# Exploring a minibinder's interface with a Brassica zinc-binding domain

The target is a reverse transcriptase zinc-binding domain-containing protein from Brassica, possibly just one domain of it.

Target sequence: MLLNRSPTRDRLLSWGLQTDPLCLLCNRENESRNHLFFSCTYSASVWNHFSIGLGINSPSASWDDVAHSLLSQSGSRHRNYLSIVTWQATIYDLWWERNDRLHRGNHRSPDLTIKKISSTIKNRISALTPENNPLASELIQLWFSLFPA

Starting minibinder: NDTLKEIIYYMLSAFEIMMKVLELLFKAGLIDEGVAYGDVGLFDFDEETDDALNSPDAEKLSPEEKKQLKKLKKEFKKNRKKAVKKMKDYLKN

Predicted starting complex, target first:
């Protein structure tokens, strides 16, 4: 619906996704946008960690269902902000893990990818506001309440 | 709601542009794997790629590739600025 009929659907098709038989992350199913984001066992491991903590509940792990769930959120504005930024960071790091495997043969576990995404989010919160801004403090406190340690 | 929809639109548009620029620069040998496949985020991208485009090695790019990259980076900055502004407005109410 919204994302199926929005410019974002067409733009994601230009990301150079492969139509090769096997996904580079899981080696079990064919690569596709819905598989890479987020039904792949690797991708689901990473995204479920964040979606569970953020309280994002979608009918399936498909691209459109997850994106619709983000648009339908009823949480606080701070949580909704973190949900969108985390969703984007997860897409970014899954895409680059897939490409790193393709071009360099490097393999990062889902746990390491989760840690990298978490670090990226904390850095983005800090970059939004200088040291004494209460917004950054509120966002980082919310993040640690949702993802302890 | 329409505000979240616009935020997502501009973030994905900026992300798609960023991916294209990084791909073009990497294939041309102007950035390494750490930049192309590493920790470059949507909000730190400009500085990493400005250095590549301003380097002597940028002569490896065809005139058409240079024009395309400059246009794409300009579009990226516009979309990122719109996404950031709408996110800040959303956080304020």
């Amino acid at each position: 619906m919204l994302l199926n009929r929005s410019p974002t659907r067409d733009r994601l098709l230009s990301w150079g996704l492969q139509t090769d038989p096997l996904c580079l992350l899981c080696n079990r199913e064919n690569e596709s946008r819905n598989h890479l984001f987020f039904s792949c066992t690797y991708s689901a491991s990473v995204w479920n960690h964040f979606s569970i903590g953020l309280g994002i509940n979608s009918p399936s792990a498909s691209w459109d269902d997850v994106a619709h769930s983000l648009l339908s959120q009823s949480g606080s504005r701070h949580r909704n902000y973190l949900s969108i930024v985390t969703w984007q960071a997860t897409i970014y790091d899954l895409w680059w893990e897939r490409n790193d495997r393709l071009h360099r043969g490097n393999h990062r576990s889902p746990d390491l990818t989760i840690k990298k995404i978490s670090s990226t989010i904390k850095n983005r919160i800090s970059a939004l506001t200088p040291e004494n801004n209460p917004l950054a403090s509120e966002l980082i406190q919310l993040w640690f309440s949702l993802f302890p340690a | 709601n329409d505000t979240l929809k616009e935020i997502i639109y501009y973030m994905l548009s900026a992300f798609e542009i960023m991916m294209k620029v990084l791909e073009l620069l990497f294939k041309a040998g102007l950035i390494d794997e750490g930049v192309a496949y590493g920790d470059v985020g949507l909000f730190d991208f400009d500085e990493e790629t400005d250095d590549a485009l301003n380097s002597p090695d940028a002569e490896k790019l065809s005139p058409e590739e240079k024009k395309q990259l400059k246009k794409l980076k300009k579009e990226f900055k516009k979309n990122r600025k719109k996404a950031v502004k709408k996110m800040k407005d959303y956080l304020k109410n």

Every structure and binding outcome here comes from prediction, and none from measurement.

## Step 1: L to K at position 4

In the binder's first helix, L4 only grazes target L70, L71 and I84. What does a long, charged side chain do here?

Result: Predicted affinity is higher, and K4 is kept. The binder repositions, and the lysine hydrogen-bonds to target N80 and the backbone of L70, L71 and Q73. These bonds may help settle this particular arrangement.

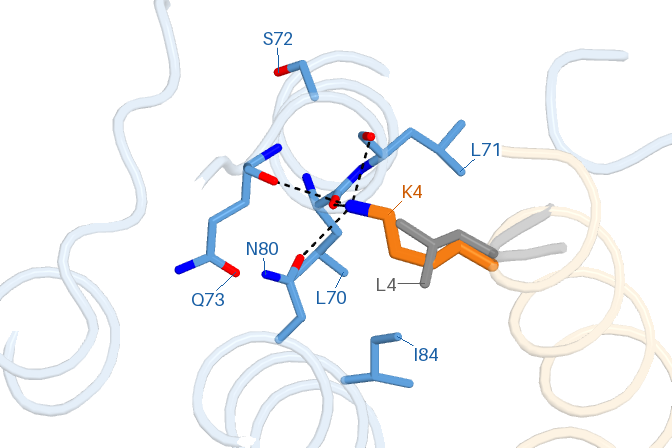
L to K at position 4 near target L70, L71, Q73 and N80, with the old side chain gray, the new one orange and target residues blue. These views use one predicted model apiece and draw its polar contacts as dashes; the text counts only contacts that most of the models share.

## Step 2: F to L at position 26

Binder F26, further along that helix, rests against target H103. Can leucine stand in for the ring?

Result: The substitution is disfavored by the calculation. The binder moves and L26 merely brushes target L12, suggesting that the ring helps hold it beside H103.

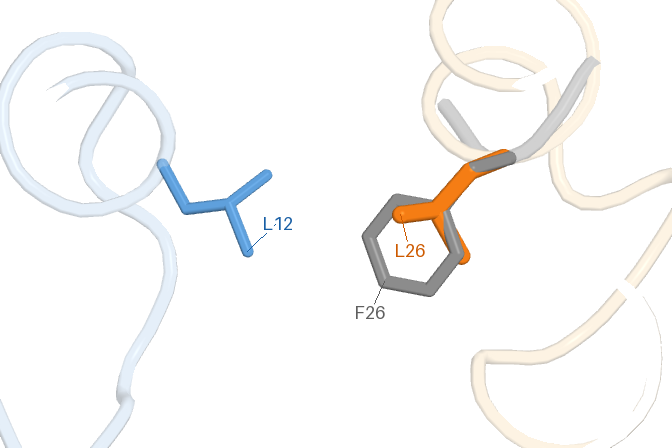
F to L at position 26 near target L12, with the old binder overlaid on the new pose.

## Step 3: F to L at position 15, Y to P at position 37

Binder F15, mid-helix, contacts target I91 and W95, while Y37, in a loop, skims target W96. What happens without these aromatics?

Result: Predicted affinity is much higher, and both substitutions are kept. In a new orientation, L15 fits against target Q88, I91 and Y92, and P37 meets Y92, D93 and W96. Leucine may seat the helix better and proline may stiffen the loop, but their contributions cannot be separated.

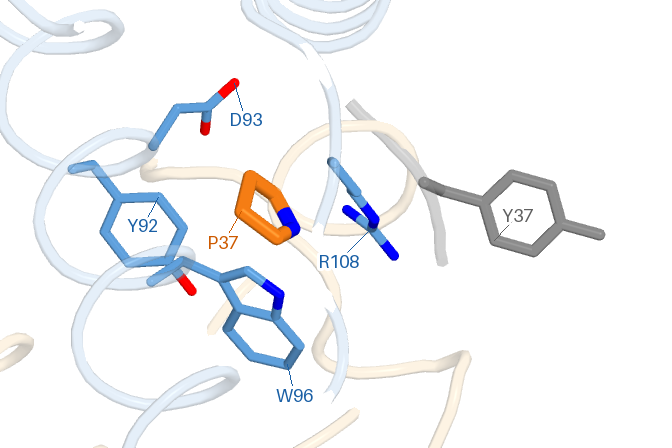
Y to P at position 37 near target Y92, D93 and W96, with the old binder overlaid on the new pose.

## Step 4: K to I at position 27

Binder K27 lies against target H103. How does a branched hydrophobic residue compare?

Result: It comes out far behind in the prediction. I27 still touches H103, but binder I8 and M11 lose contacts with target I84 and V85. This spot may prefer a polar residue, though the local contacts do not explain so large a drop.

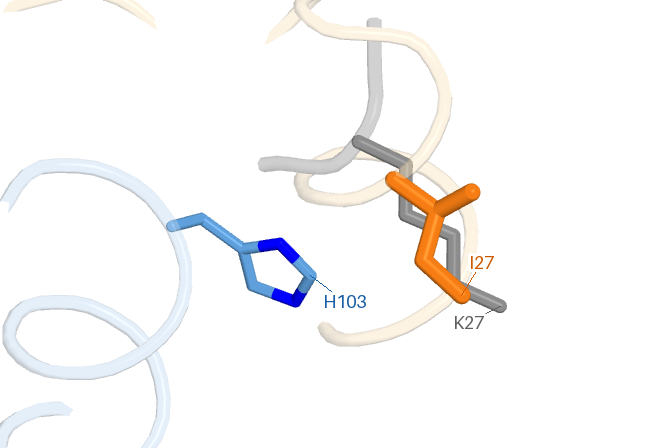
K to I at position 27 beside target H103.

## Step 5: A to L at position 36

The binder's loop residue A36 sits against target W96. Is there room for more?

Result: Predicted affinity is lower. L36 makes only glancing contact with W96, so the extra bulk probably keeps the loop from nestling close.

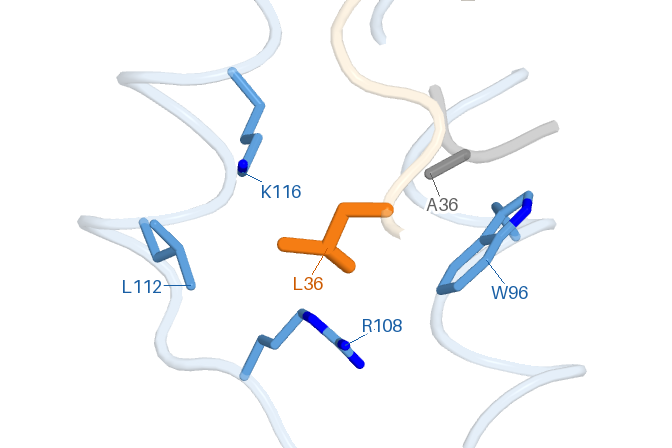
A to L at position 36 near target W96, R108 and K116.

## Step 6: T to E at position 3

Binder T3, at the start of the first helix, has no lasting target contact. Does a negative charge matter here?

Result: The substitution is predicted to be helpful and joins the best design so far. E3 forms a salt bridge with target R77, a likely source of the gain. Binder E23 also pairs with target R98.

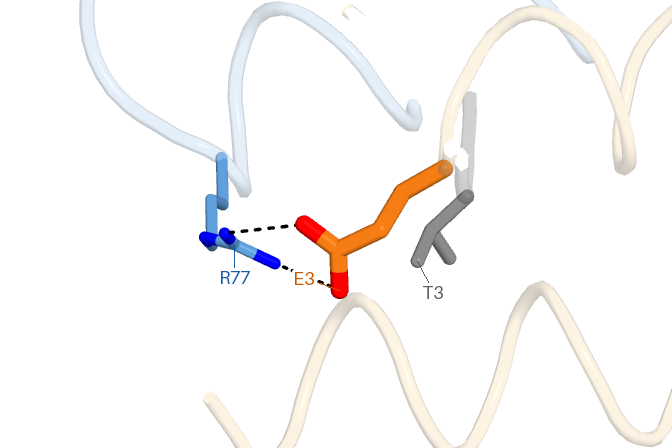
T to E at position 3 beside target R77.

## Step 7: L to I at position 42

Binder L42, in the second helix, touches target Q88. What does moving its branch point do?

Result: Predicted affinity is about the same, and L42 stays. Isoleucine also touches Q88, apparently doing the same job.

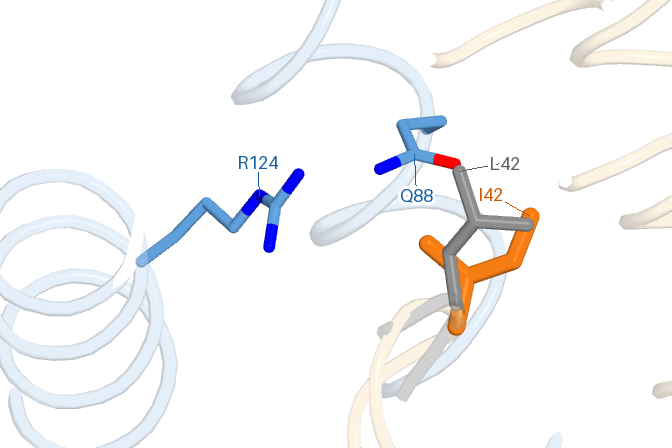
L to I at position 42 near target Q88 and R124.

## Step 8: F to V at position 26, V to Y at position 40

Binder F26 now spans target W96, N99, D100, H103 and R104, while the side chain of loop residue V40 has no regular partner. What if the aromatic bulk moves from one site to the other?

Result: The pair is disfavored by the calculation. V26 no longer reaches target N99 or D100, and Y40 only brushes N123. Lost coverage is a plausible cause, though either substitution could contribute.

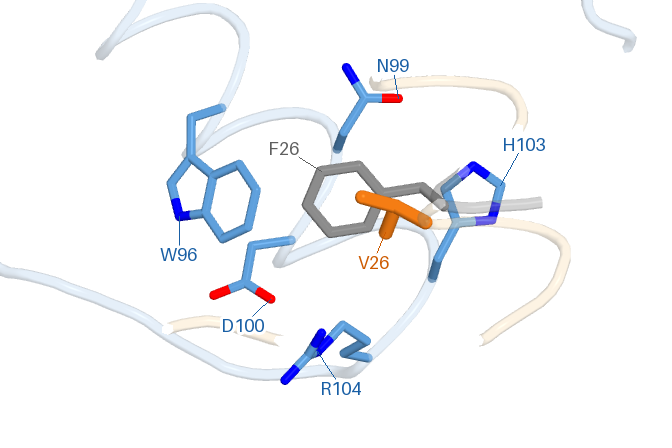
F to V at position 26 among target W96, N99, D100, H103 and R104.

## Step 9: L to K at position 12, F to L at position 26

Binder L12 lies against target W63 and W87, and F26 covers the patch around H103. How do a charge and a smaller side chain fare together?

Result: Predicted affinity is much lower. K12 forms a salt bridge with target D64 but leaves W87, and L26 ends up at target W15 as the binder moves. The new charge pair seemingly cannot replace the hydrophobic fit.

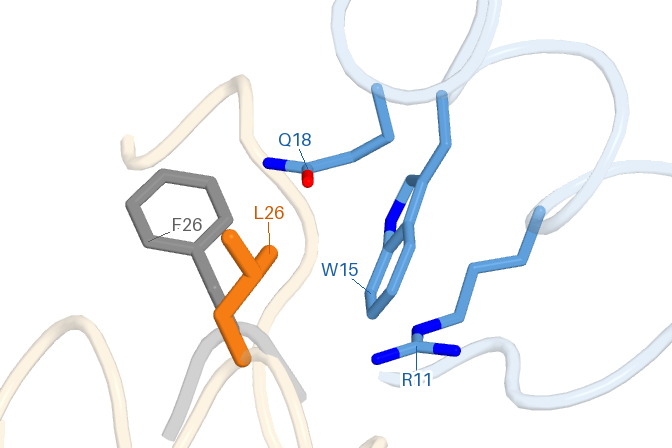
F to L at position 26 near target R11, W15 and Q18, with the old binder overlaid on the new pose.

## Step 10: L to F at position 15, E to Q at position 23

Binder L15 contacts target Q88, I91 and Y92. Binder E23 touches target W95 and pairs with R98. What follows from restoring the ring and removing the charge?

Result: This design comes out far behind in the prediction. The binder is displaced, F15 reaches target W15, I91, Y92 and W95, and Q23 loses the salt bridge. Crowding, the missing charge or both may be responsible.

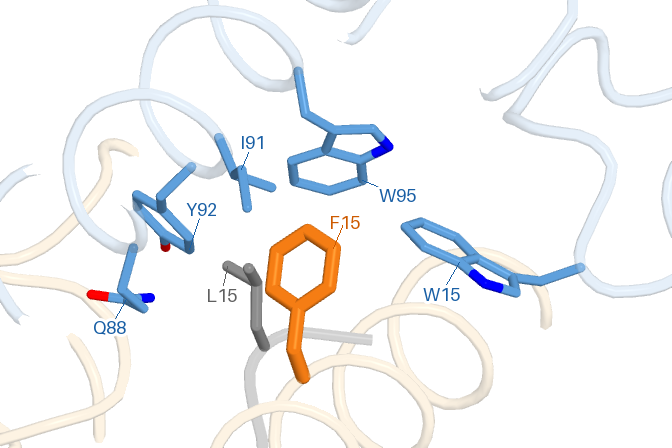
L to F at position 15 among target W15, Q88, I91, Y92 and W95.

## Step 11: K to L at position 4

Binder K4 hydrogen-bonds to target N80 and the backbone of L70, L71 and Q73. What does a return to leucine do?

Result: The reversal is predicted to be harmless, though K4 stays. L4 touches these residues only lightly, while binder Y90 gains a hydrogen bond to N80. The lysine's bonds seem to matter less now that other substitutions are in place.

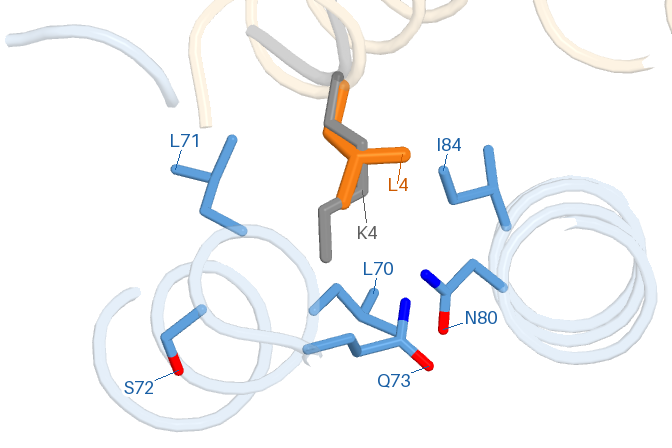
K to L at position 4 near target L70, L71, Q73 and N80.

## Step 12: K to N at position 27

Binder K27 rests against target H103. Can a short, neutral amide take over?

Result: The calculation shows no real preference, so K27 stays. N27 keeps the contact and adds a hydrogen bond to H103. Taken with step 4, this suggests polarity matters more than charge.

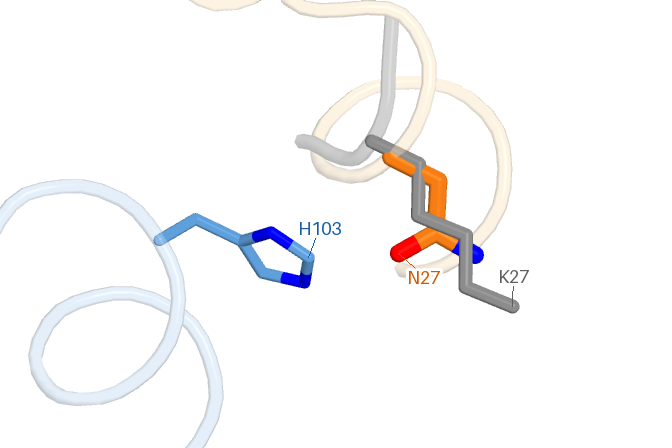
K to N at position 27 beside target H103.

## Step 13: L to I at position 22, M to F at position 87

Binder L22 sits among target Y92, W95 and W96, and M87, in the fourth helix, touches target Y81. Do different hydrophobic shapes change things?

Result: The pair comes out level in the prediction and is set aside. I22 keeps the same partners, and F87 adds target I84 and V85. Both sites appear to tolerate some variation.

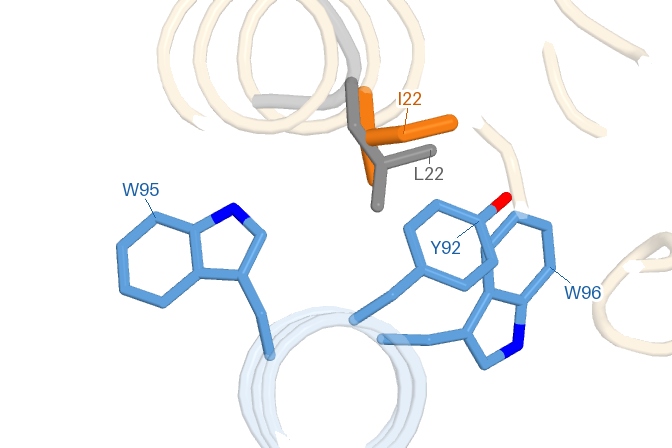
L to I at position 22 among target Y92, W95 and W96.

## Step 14: K to N at position 5, E to Y at position 16

Binder K5 contacts target L71, and E16 just reaches target L13. What does removing both charges do?

Result: Predicted affinity hardly moves, and neither substitution is kept. N5 grazes L71 and Y16 finds no consistent partner, suggesting that both positions are peripheral.

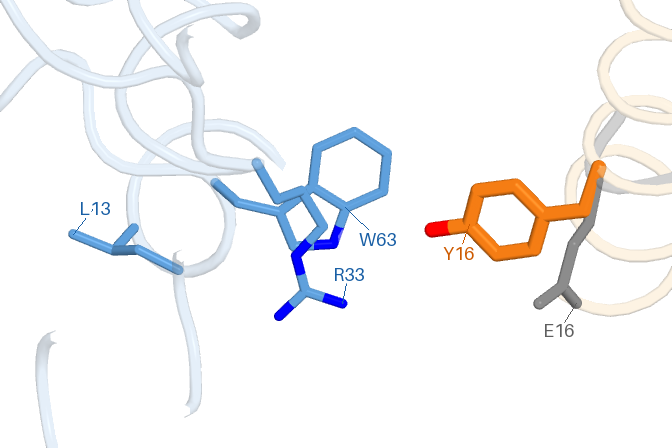
E to Y at position 16 near target L13, R33 and W63.

## Step 15: K to W at position 5, M to F at position 87

Binder K5 and M87 touch target L71 and Y81, respectively. How do aromatic rings compare?

Result: They are predicted to be harmless but are not adopted. W5 keeps L71 and F87 again adds target I84 and V85. Binder P37, L42 and F43 lose contacts, perhaps offsetting any gain.

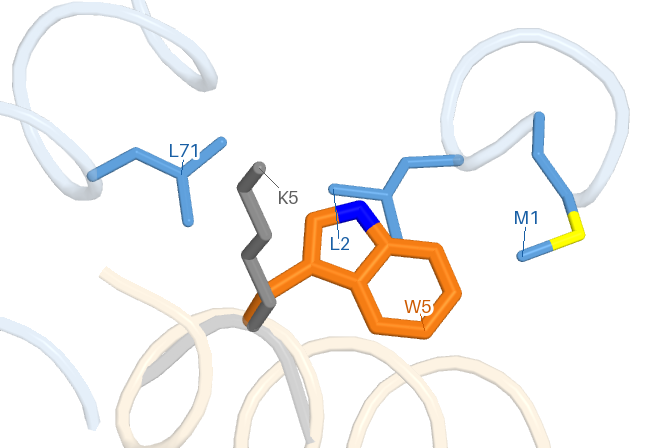
K to W at position 5 near target M1, L2 and L71.

## Step 16: K to R at position 4

Binder K4 bonds to target N80 and the backbone around L71. Does the kind of positive side chain matter?

Result: Predicted affinity is essentially unchanged, and K4 remains. R4 keeps the backbone bonds, while binder Y90 takes over the bond to N80, probably making an even trade.

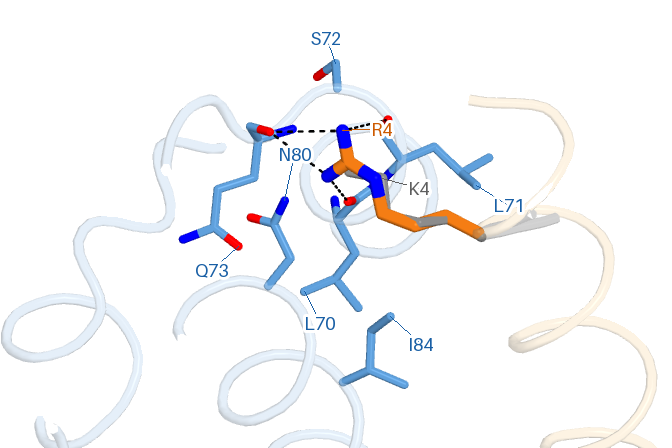
K to R at position 4 near target L70, L71, Q73 and N80.

## Step 17: L to I at position 15, F to L at position 26

Binder L15 meets target Q88, I91 and Y92, and F26 lies across the H103 patch. What happens when both change shape but stay hydrophobic?

Result: The pair is strongly disfavored by the calculation. The binder slides, leaving I15 scarcely reaching target I91 and L26 at target P7. Shape evidently matters, although the blame cannot be divided.

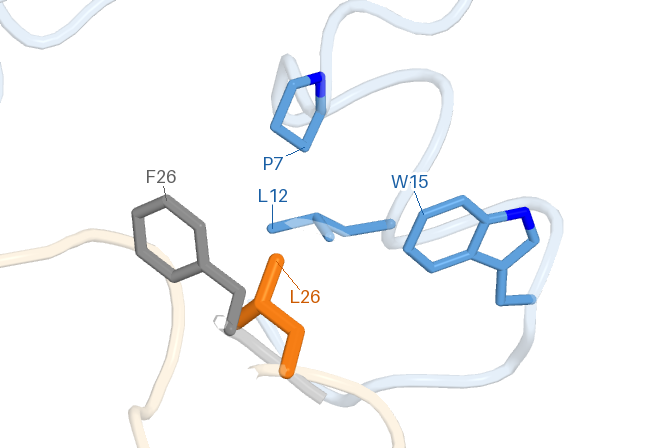
F to L at position 26 near target P7, L12 and W15, with the old binder overlaid on the new pose.

## Step 18: M to Q at position 11, L to I at position 42

Binder M11 touches target I84 and Q88, and L42 also touches Q88. How does an amide fare alongside isoleucine?

Result: The pair comes out ahead in the prediction and is kept. Q11 hydrogen-bonds to target Q88, and I42 contacts Q88, A89 and Y92. Since I42 alone made little difference in step 7, the gain probably involves Q11, by itself or in combination.

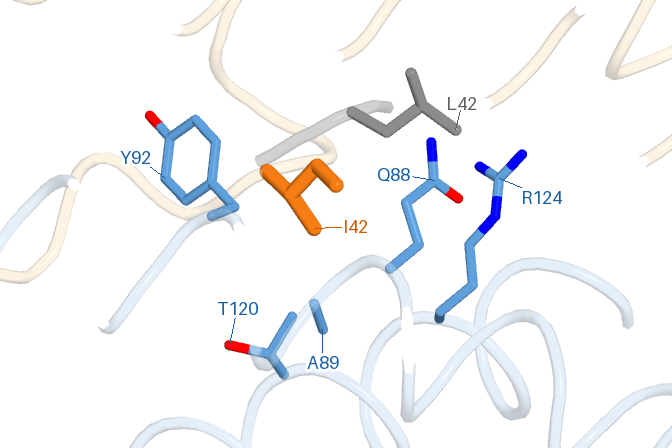
L to I at position 42 near target Q88, A89 and Y92.

## The resulting design

The best design overall carries E3, K4, Q11, L15, P37 and I42. Its predicted affinity is far higher than the starting binder's, and its interface is modelled with confidence.

Final sequence: NDEKKEIIYYQLSALEIMMKVLELLFKAGLIDEGVAPGDVGIFDFDEETDDALNSPDAEKLSPEEKKQLKKLKKEFKKNRKKAVKKMKDYLKN

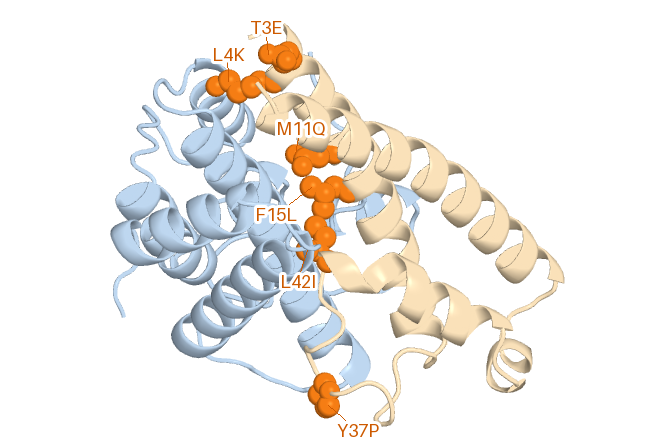
The final complex, with the target pale blue, the binder pale orange and side chains that differ from the start as orange spheres.

## What this target wants

The predictions favor a binder helix that lays hydrophobic side chains along the target's aromatic surface. Binder L12 meets target W63 and W87, L15 meets I91 and Y92, and M19 and L22 meet W95. Binder F26 covers the patch from target W96 to R104, and every design that shrinks it falls behind. Binder I42 and F43 extend the contact surface, while M87, Y90 and L91 lie around target R77 and Y81.

The favored polar pairings are binder E3 with target R77, E23 with R98, and Q11 with Q88. Position 27 appears to need a polar residue, whereas positions 4, 5, 16 and 87 tolerate the alternatives tried in later steps.

The predictions argue against isoleucine at binder position 27, leucine at 36 and a smaller residue at 26. Lysine at 12, phenylalanine or isoleucine at 15, glutamine at 23 and tyrosine at 40 also warrant caution, though each loses ground only in a paired substitution.